Substitutions in a minibinder against a T5 Orf172 domain protein

The target is the Bacteriophage T5 Orf172 DNA-binding domain-containing protein from Caudoviricetes sp.

Target sequence: MIDERKNKIERLMVLEGNLPKVGLFQITEDILHNYVQAYNDLNGKGGAGVRRYTNYKFARKIAGMNLLSILFDRGANCNQIKSGIVYIIGNPIFTEHYKIGMTMDLNSRLSSYQTCDPFRKYHIVKYQFVEDRKKIEKCLLSHPNILKEEGEWVKKLNALEIFDKICQVNDRRKELS

Starting binder sequence: SEEKLLQRVLKQLKKRGLDIEEDEDNFNYRQVKKAVKMLIKYGMTDDEDVVGIANFLFFILRDD

Co-folded model of the target and the binder:
Amino acid sequence: MIDERKNKIERLMVLEGNLPKVGLFQITEDILHNYVQAYNDLNGKGGAGVRRYTNYKFARKIAGMNLLSILFDRGANCNQIKSGIVYIIGNPIFTEHYKIGMTMDLNSRLSSYQTCDPFRKYHIVKYQFVEDRKKIEKCLLSHPNILKEEGEWVKKLNALEIFDKICQVNDRRKELS
Amino acid sequence: SEEKLLQRVLKQLKKRGLDIEEDEDNFNYRQVKKAVKMLIKYGMTDDEDVVGIANFLFFILRDD
Repeated sequence: MIDERKNKIERLMVLEGNLPKVGLFQITEDILHNYVQAYNDLNGKGGAGVRRYTNYKFARKIAGMNLLSILFDRGANCNQIKSGIVYIIGNPIFTEHYKIGMTMDLNSRLSSYQTCDPFRKYHIVKYQFVEDRKKIEKCLLSHPNILKEEGEWVKKLNALEIFDKICQVNDRRKELS
Repeated sequence: SEEKLLQRVLKQLKKRGLDIEEDEDNFNYRQVKKAVKMLIKYGMTDDEDVVGIANFLFFILRDD
């Protein structure tokens, strides 16, 4: 089960990394279909996860809007863009800790971590697209129940729960607007 | 303006066969409005951008 989630994260990151860097009209139906399936396999476990998996048309709409946000972020001037991704990254060698971070390109960011690990064992544990990545990362790192060790490294205890609470609230507002 | 850009996108979707009712309770309409706000946020208001977003929105919002 944990290995399945890692595989789903890696597949989604590969698909995101292979997205065209120019023009929305360059996205093919195959690329969209593959992204939608990968996104919903990873993110369909919420309270409505079963419904999302059994209603492909609705799942396509949700995943597609998330993909649209990625395409805009990759095509825009990064100095002016607040939107992006907040994430929790892990490595089996760090049994008690995760690192919290943010990026505009998750696949590129993971590759950077792997260059510092000869065994290339870093993996994304959770991630979420948000409207203001710096604000959300700050909220995560300053949360009273986040147990910081050094810099952005935190103890695993409660980290996933707090991530879900902070990111789900912001994601809900994005969905409703 | 946001309203003019919205109408341009809706027109392109209608040309593709996706006629979206302009009703705040319509889920598809709300997604089109979100996409228009993204176009404005990133300064992507040329005809090419409108055609591109409409093509993308058609693929995700269409009825199968």

Every structure and every effect on binding described here comes from computation, with nothing measured experimentally.

1. Problem: The starting binder is the first template, the design a mutant must beat. What does L57M in its helix 3 do? Solution: The modelled interaction is essentially unchanged, so the template stays. Leucine only grazes target M65, whereas methionine packs against it, and binder E48 gains a salt bridge to target R133. Neither addition yields a net benefit.

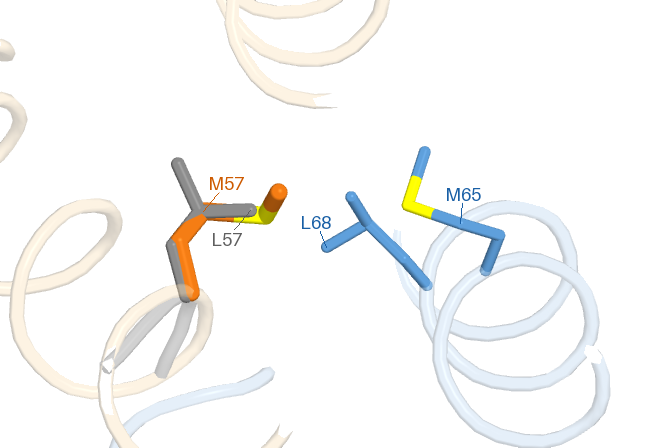
L57M beside target M65 and L68, with the old side chain gray, the new one orange and target residues blue. Here and below, any dashes link polar atoms that lie close in one sampled model; the text counts only contacts that most of the models share.

2. Problem: What follows from adding a hydroxyl in helix 3 with F56Y? Solution: The modelled interaction gets much stronger, and this mutant becomes the template. The ring still lies against target I27, G64 and L68, and trades L67 for L24. Tyrosine also hydrogen-bonds to the target G64 backbone, which probably anchors an already well-packed ring.

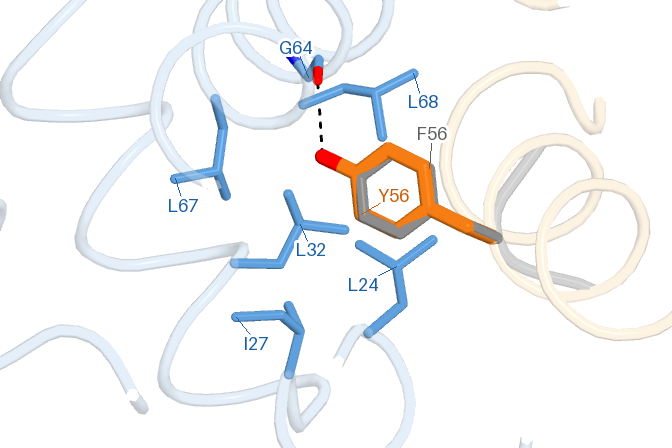
F56Y among target L24, I27, G64, L67 and L68.

3. Problem: How does M38R, placing a charge in helix 2, fare? Solution: It ties with the template in silico and is not kept. Methionine packs against target L68, S69 and F72. Arginine gives up L68 but adds a hydrogen bond to S69 and a salt bridge to D73, so polar gains may just offset lost hydrophobic contact.

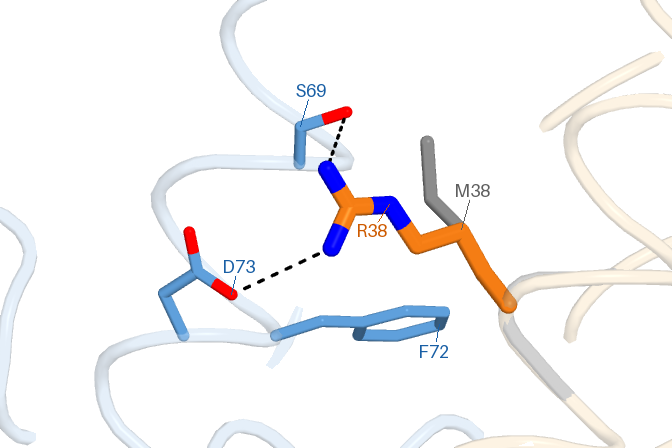
M38R with target S69, F72 and D73.

4. Problem: What is the effect of N28E+Y42H+M44Q+E48K, spanning helix 2, the following loop and helix 3? Solution: The mutant outperforms in silico, and all four substitutions enter the template. Binder E28 turns a hydrogen bond with target K61 into a salt bridge. Binder Q44 still packs against target F72 and N77, and adds hydrogen bonds to the A76 and C78 backbone, which methionine's side chain cannot donate. Binder H42 keeps target F72 but loses the bond to D73, while position 48 stays peripheral. No substitution can be credited alone.

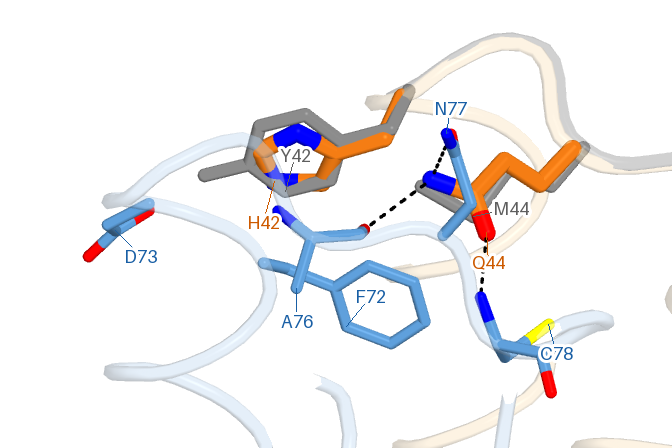
M44Q and Y42H with target F72, D73, A76, N77 and C78.

5. Problem: F59M swaps a ring for a flexible chain late in helix 3. What happens? Solution: The modelled interaction gets stronger, and M59 is carried forward. Both residues contact target I27, T28, E29, F129 and E131 and bond through their backbone to R60, but methionine drops L32. The contacts do not explain the gain, though a flexible chain may fit with less strain.

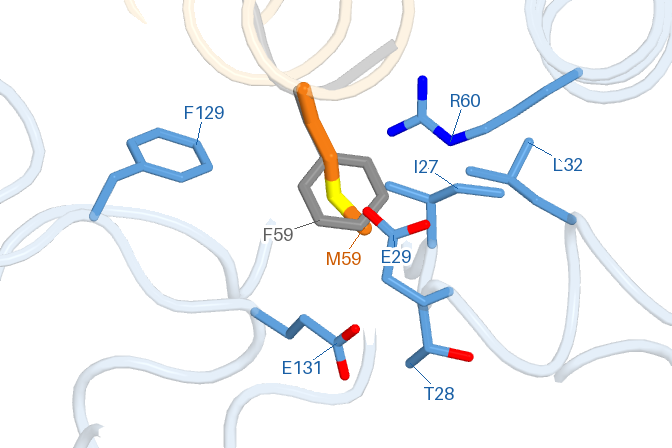
F59M among target I27, T28, E29, L32, F129 and E131.

6. Problem: What does enlarging a helix 2 residue with L39W do? Solution: It is expected to hurt badly and is dropped. Either side chain rests on target F72, but in the mutant binder Q44 loses its contact with F72 and its hydrogen bond to target N77. The bulky indole may displace the neighbouring binder loop.

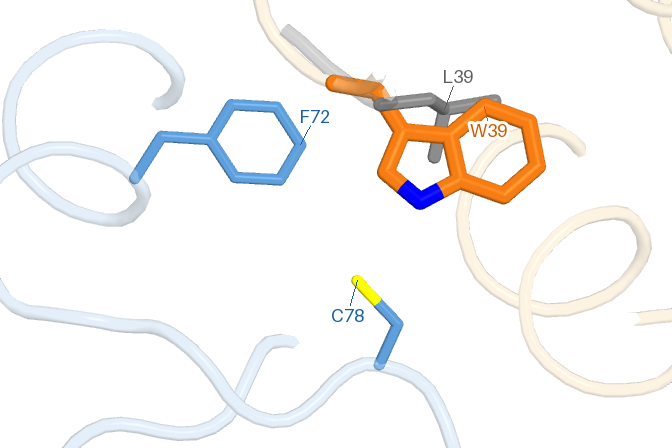
L39W beside target F72 and C78.

7. Problem: How does F27P+H42Y+F58S+M59F, across helices 2 and 3, compare with the template? Solution: It underperforms by a wide margin in silico. Binder P27 loses the ring's contacts with target F58, K61 and I62, and binder S58 leaves target F129. Binder F59 packs only against target E29 and L32, although Y42 regains its bond to target D73. Lost hydrophobic packing is a likely cause, but the blame cannot be apportioned.

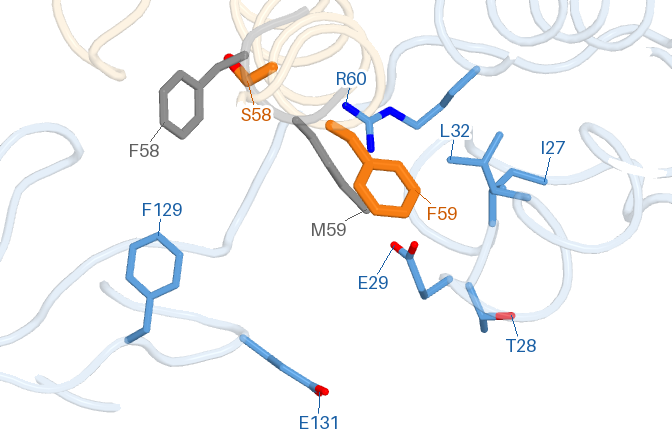
M59F and F58S with target I27, E29, L32 and F129.

8. Problem: What comes of trimming a helix 3 side chain to a methyl with M59A? Solution: The modelled interaction gets much weaker. Methionine spans target I27, T28, E29, F129 and E131, while alanine merely brushes E29 and R60. Taken with the phenylalanine result, this suggests that the site needs filling, preferably by something flexible.

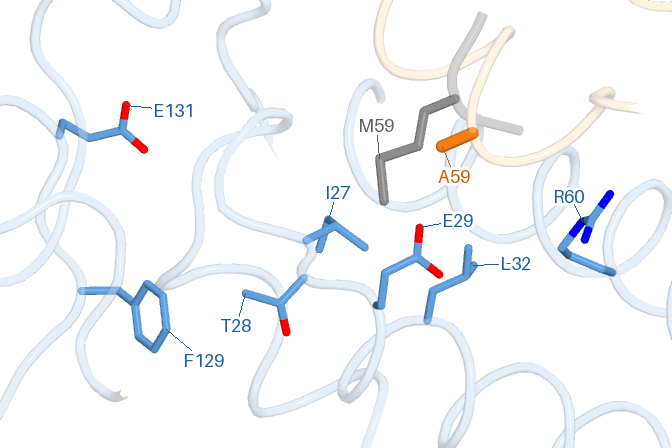
M59A among target I27, T28, E29, R60, F129 and E131.

9. Problem: H42R+I60M+L61D+R62N alters helix 2 and the binder's C-terminal end. What results? Solution: The set is expected to hurt greatly. Binder M60 lacks isoleucine's contact with target L32, and N62 lacks arginine's salt bridge to target E29. Binder D61 exchanges packing on target K61 for a salt bridge. Binder R42 bonds to the target F72 backbone, while Q44 loses contact with that residue. The new polar links apparently cannot repay the losses, though no single cause is isolated.

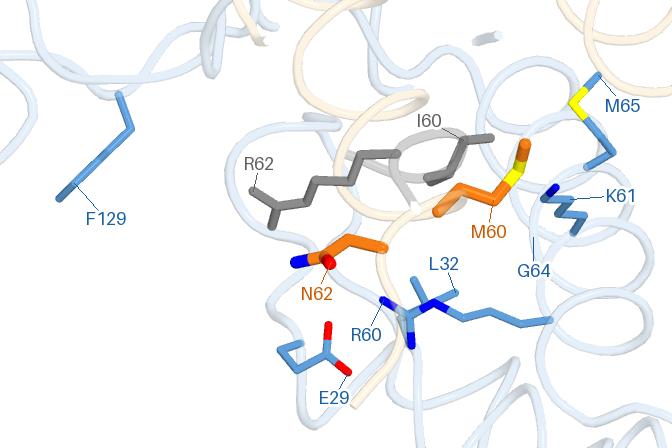
I60M and R62N with target E29, L32, R60, K61 and M65.

10. Problem: What does removing a charge from the binder's tail with R62M do? Solution: The modelled interaction gets weaker, so R62 stays. Arginine pairs with target E29 while lying near the like charges of R60 and R173. Methionine offers only a backbone hydrogen bond to R173, and binder M59 slips off target T28 and E131. The salt bridge seems worth the nearby repulsion.

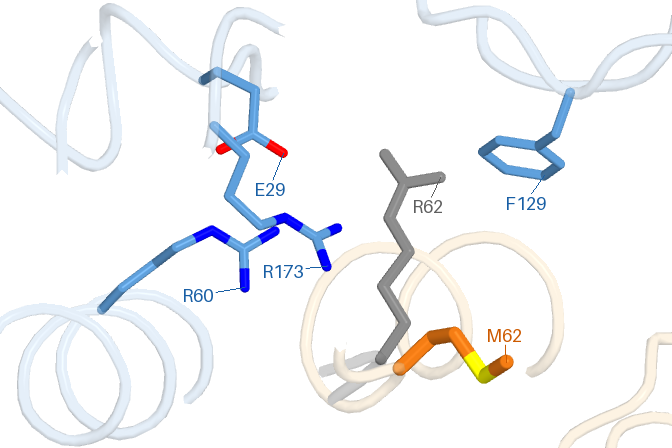
R62M with target E29, R60 and R173.

11. Problem: How does a larger aromatic in helix 3, Y56W, perform? Solution: It underperforms severely in silico. Tryptophan keeps target I27, L68 and I81 and reaches L71, but loses F25 and G64, along with tyrosine's hydrogen bonds to the G64 and L68 backbone. Since phenylalanine also trails tyrosine, a well-placed hydroxyl probably matters more than ring size.

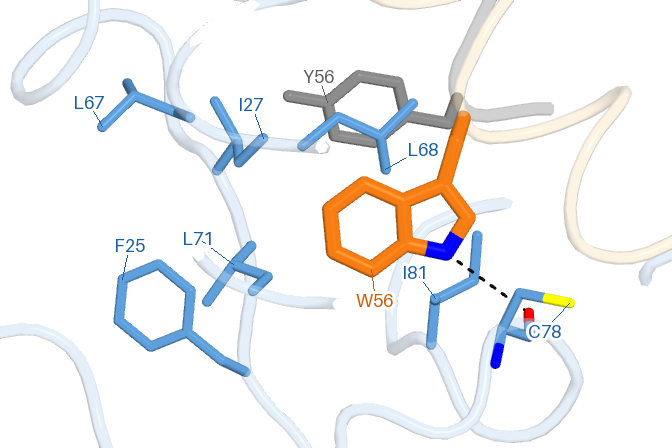
Y56W among target F25, I27, L68, L71 and I81.

12. Problem: V51S puts a small polar residue in helix 3. What is the outcome? Solution: The modelled interaction gets far weaker. Valine sits against target M104, whereas serine finds no lasting partner, and binder N55 loses its hydrogen bond to the M104 backbone. This small hydrophobic contact may hold the neighbouring polar one in place.

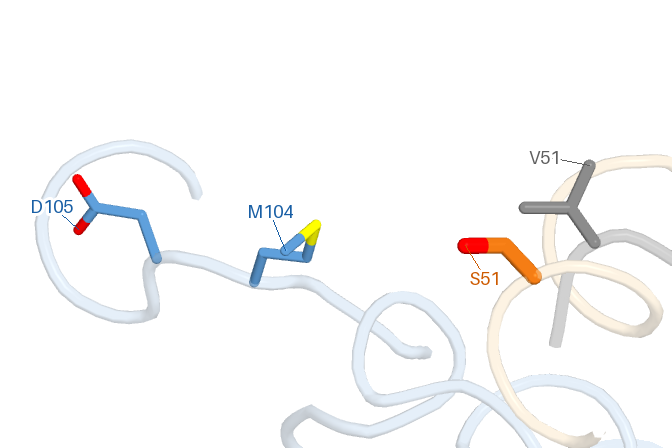
V51S beside target M104 and D105.

13. Problem: What happens when L39S shrinks a helix 2 side chain? Solution: It is expected to hurt considerably. Serine hardly reaches target F72, where leucine packed, and the bond from binder Q44 to target N77 disappears. With tryptophan also disfavoured, the position appears to need a medium-sized hydrophobic residue.

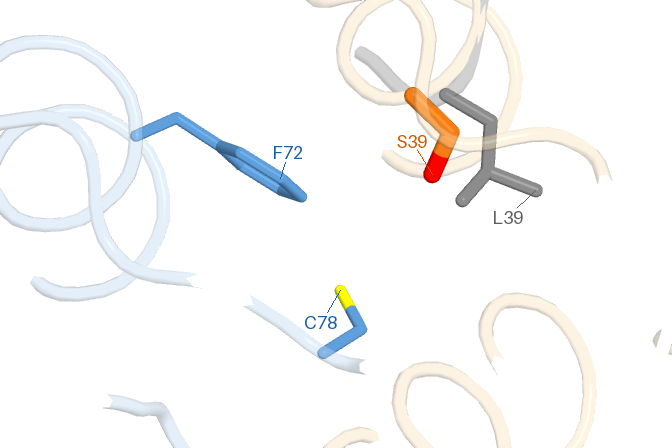
L39S beside target F72 and C78.

14. Problem: What does Q31L, replacing an amide with a hydrocarbon in helix 2, change? Solution: Predicted binding stays about level, and Q31 is retained. Both residues lie against target M65, which binder K34 now touches too, and binder D63 switches its salt bridge from target K61 to K57. Extra hydrophobicity seems unnecessary here.

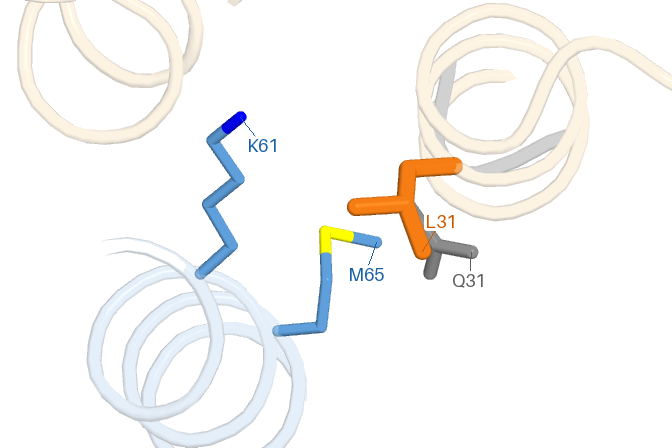
Q31L with target K61 and M65.

15. Problem: Q44N shortens a binder loop residue by one methylene. How does it fare? Solution: The mutant falls far behind the template in silico. Glutamine packs against target F72, N77 and C78 and hydrogen-bonds to N77 and the A76 and C78 backbone. Asparagine only skims F72 and A76, so the same amide presumably cannot reach its partners on a shorter chain.

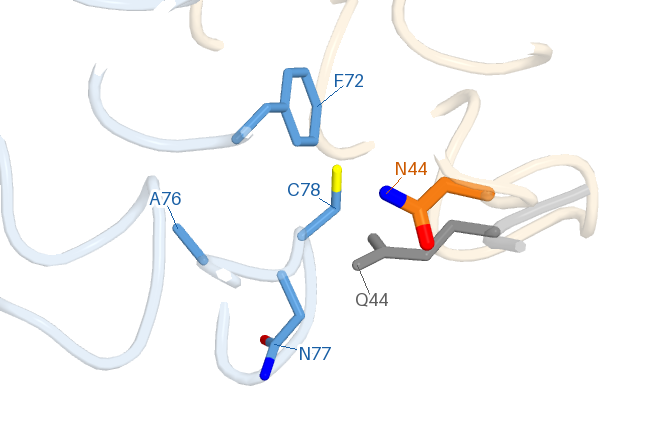
Q44N with target F72, A76, N77 and C78.

16. Problem: What follows from G52Q+L57V+F58Y+I60P, all in helix 3? Solution: The combination is expected to hurt greatly. The mutant cannot be placed reliably on the target, so its contacts are unknown. In the template, I60 packs against target L32, G64 and M65, and G52 lies close to target C78, I81 and M104. Proline could distort the helix and glutamine could crowd the interface, but both ideas are conjecture.

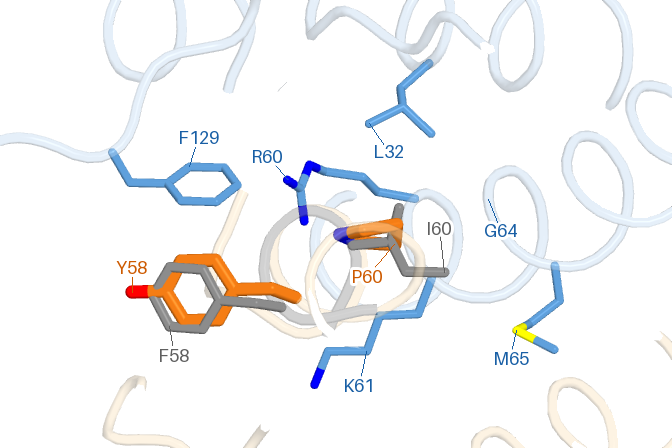
I60P and F58Y laid onto the template's pose, with target L32, G64, M65 and F129.

17. Problem: How does F27L+V51S+N55D+M59F, in helices 2 and 3, turn out? Solution: The modelled interaction gets much weaker. Binder L27 keeps target F58 and I62 but loses K61, and S51 scarcely meets target M104. Binder D55 bonds to target S83 instead of the M104 backbone, while F59 gives up target F129 and E131 and gains L32. Serine at 51 and phenylalanine at 59 are each disfavoured alone, so the other two substitutions cannot be judged.

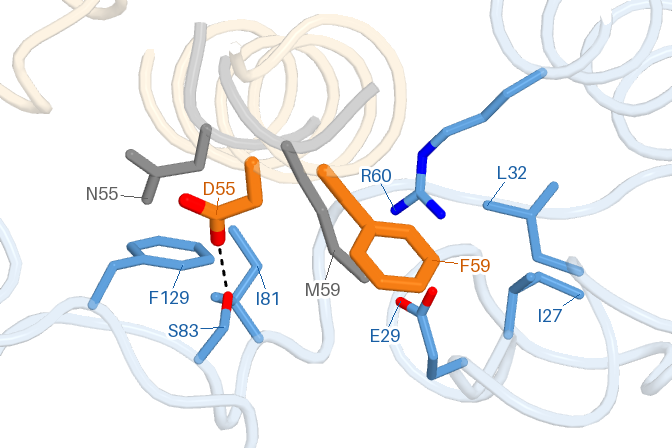
M59F and N55D with target I27, E29, L32, I81, S83 and F129.

18. Problem: What does neutralising a helix 2 charge with E28Q do? Solution: It makes no appreciable difference in silico, and E28 remains. The salt bridge to target K61 gives way to a glancing contact. This suggests that the bridge contributes little, perhaps because water competes for both charges.

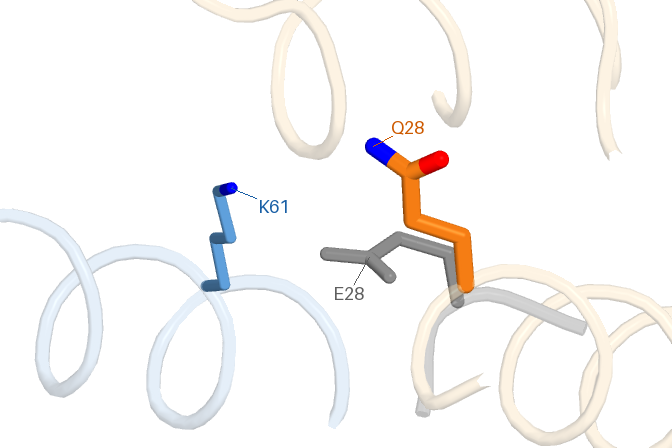
E28Q beside target K61.

The best design is mutant 5, which carries N28E+Y42H+M44Q+E48K+F56Y+F59M. It far outperforms the starting binder in silico, and its interface is confidently predicted.

Final binder sequence: SEEKLLQRVLKQLKKRGLDIEEDEDNFEYRQVKKAVKMLIKHGQTDDKDVVGIANYLFMILRDD

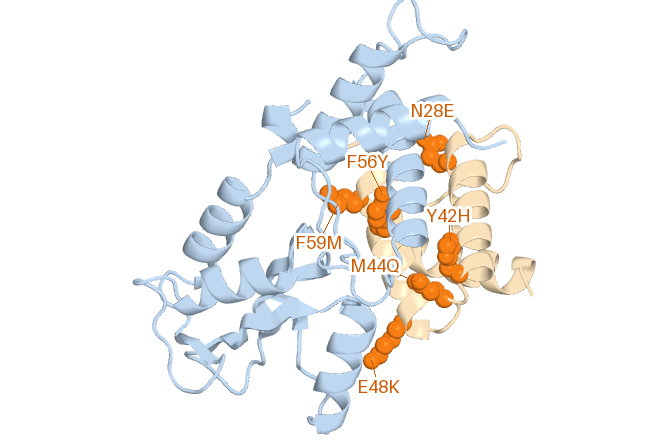
The whole final complex, with the target pale blue, the binder pale orange and side chains that differ from the start as orange spheres.

The predictions favour a binder whose helix 3 combines fitted hydrophobic packing with hydrogen bonds to the target backbone. Binder position 56 prefers tyrosine, which bonds to target G64 and L68, over phenylalanine or tryptophan. Position 59 prefers methionine against target I27 and F129, and position 51 prefers valine to serine against target M104.

Around target F72, the predictions favour a medium-sized hydrophobic residue at binder position 39, and at 44 a glutamine long enough to reach the target loop from A76 to C78. In the binder's tail, they favour arginine at 62, facing target E29. Binder F27, F58 and I60 also look worth keeping, although they are changed only in combinations.

The changes to avoid, on this computed evidence, are shrinking binder positions 39, 44, 51 or 59, placing tryptophan at 39 or 56, and probably putting proline in the contacting helices. Positions 28, 31, 38 and 57 tolerate the single substitutions tried, and there an extra salt bridge or hydrophobic contact does not by itself strengthen predicted binding.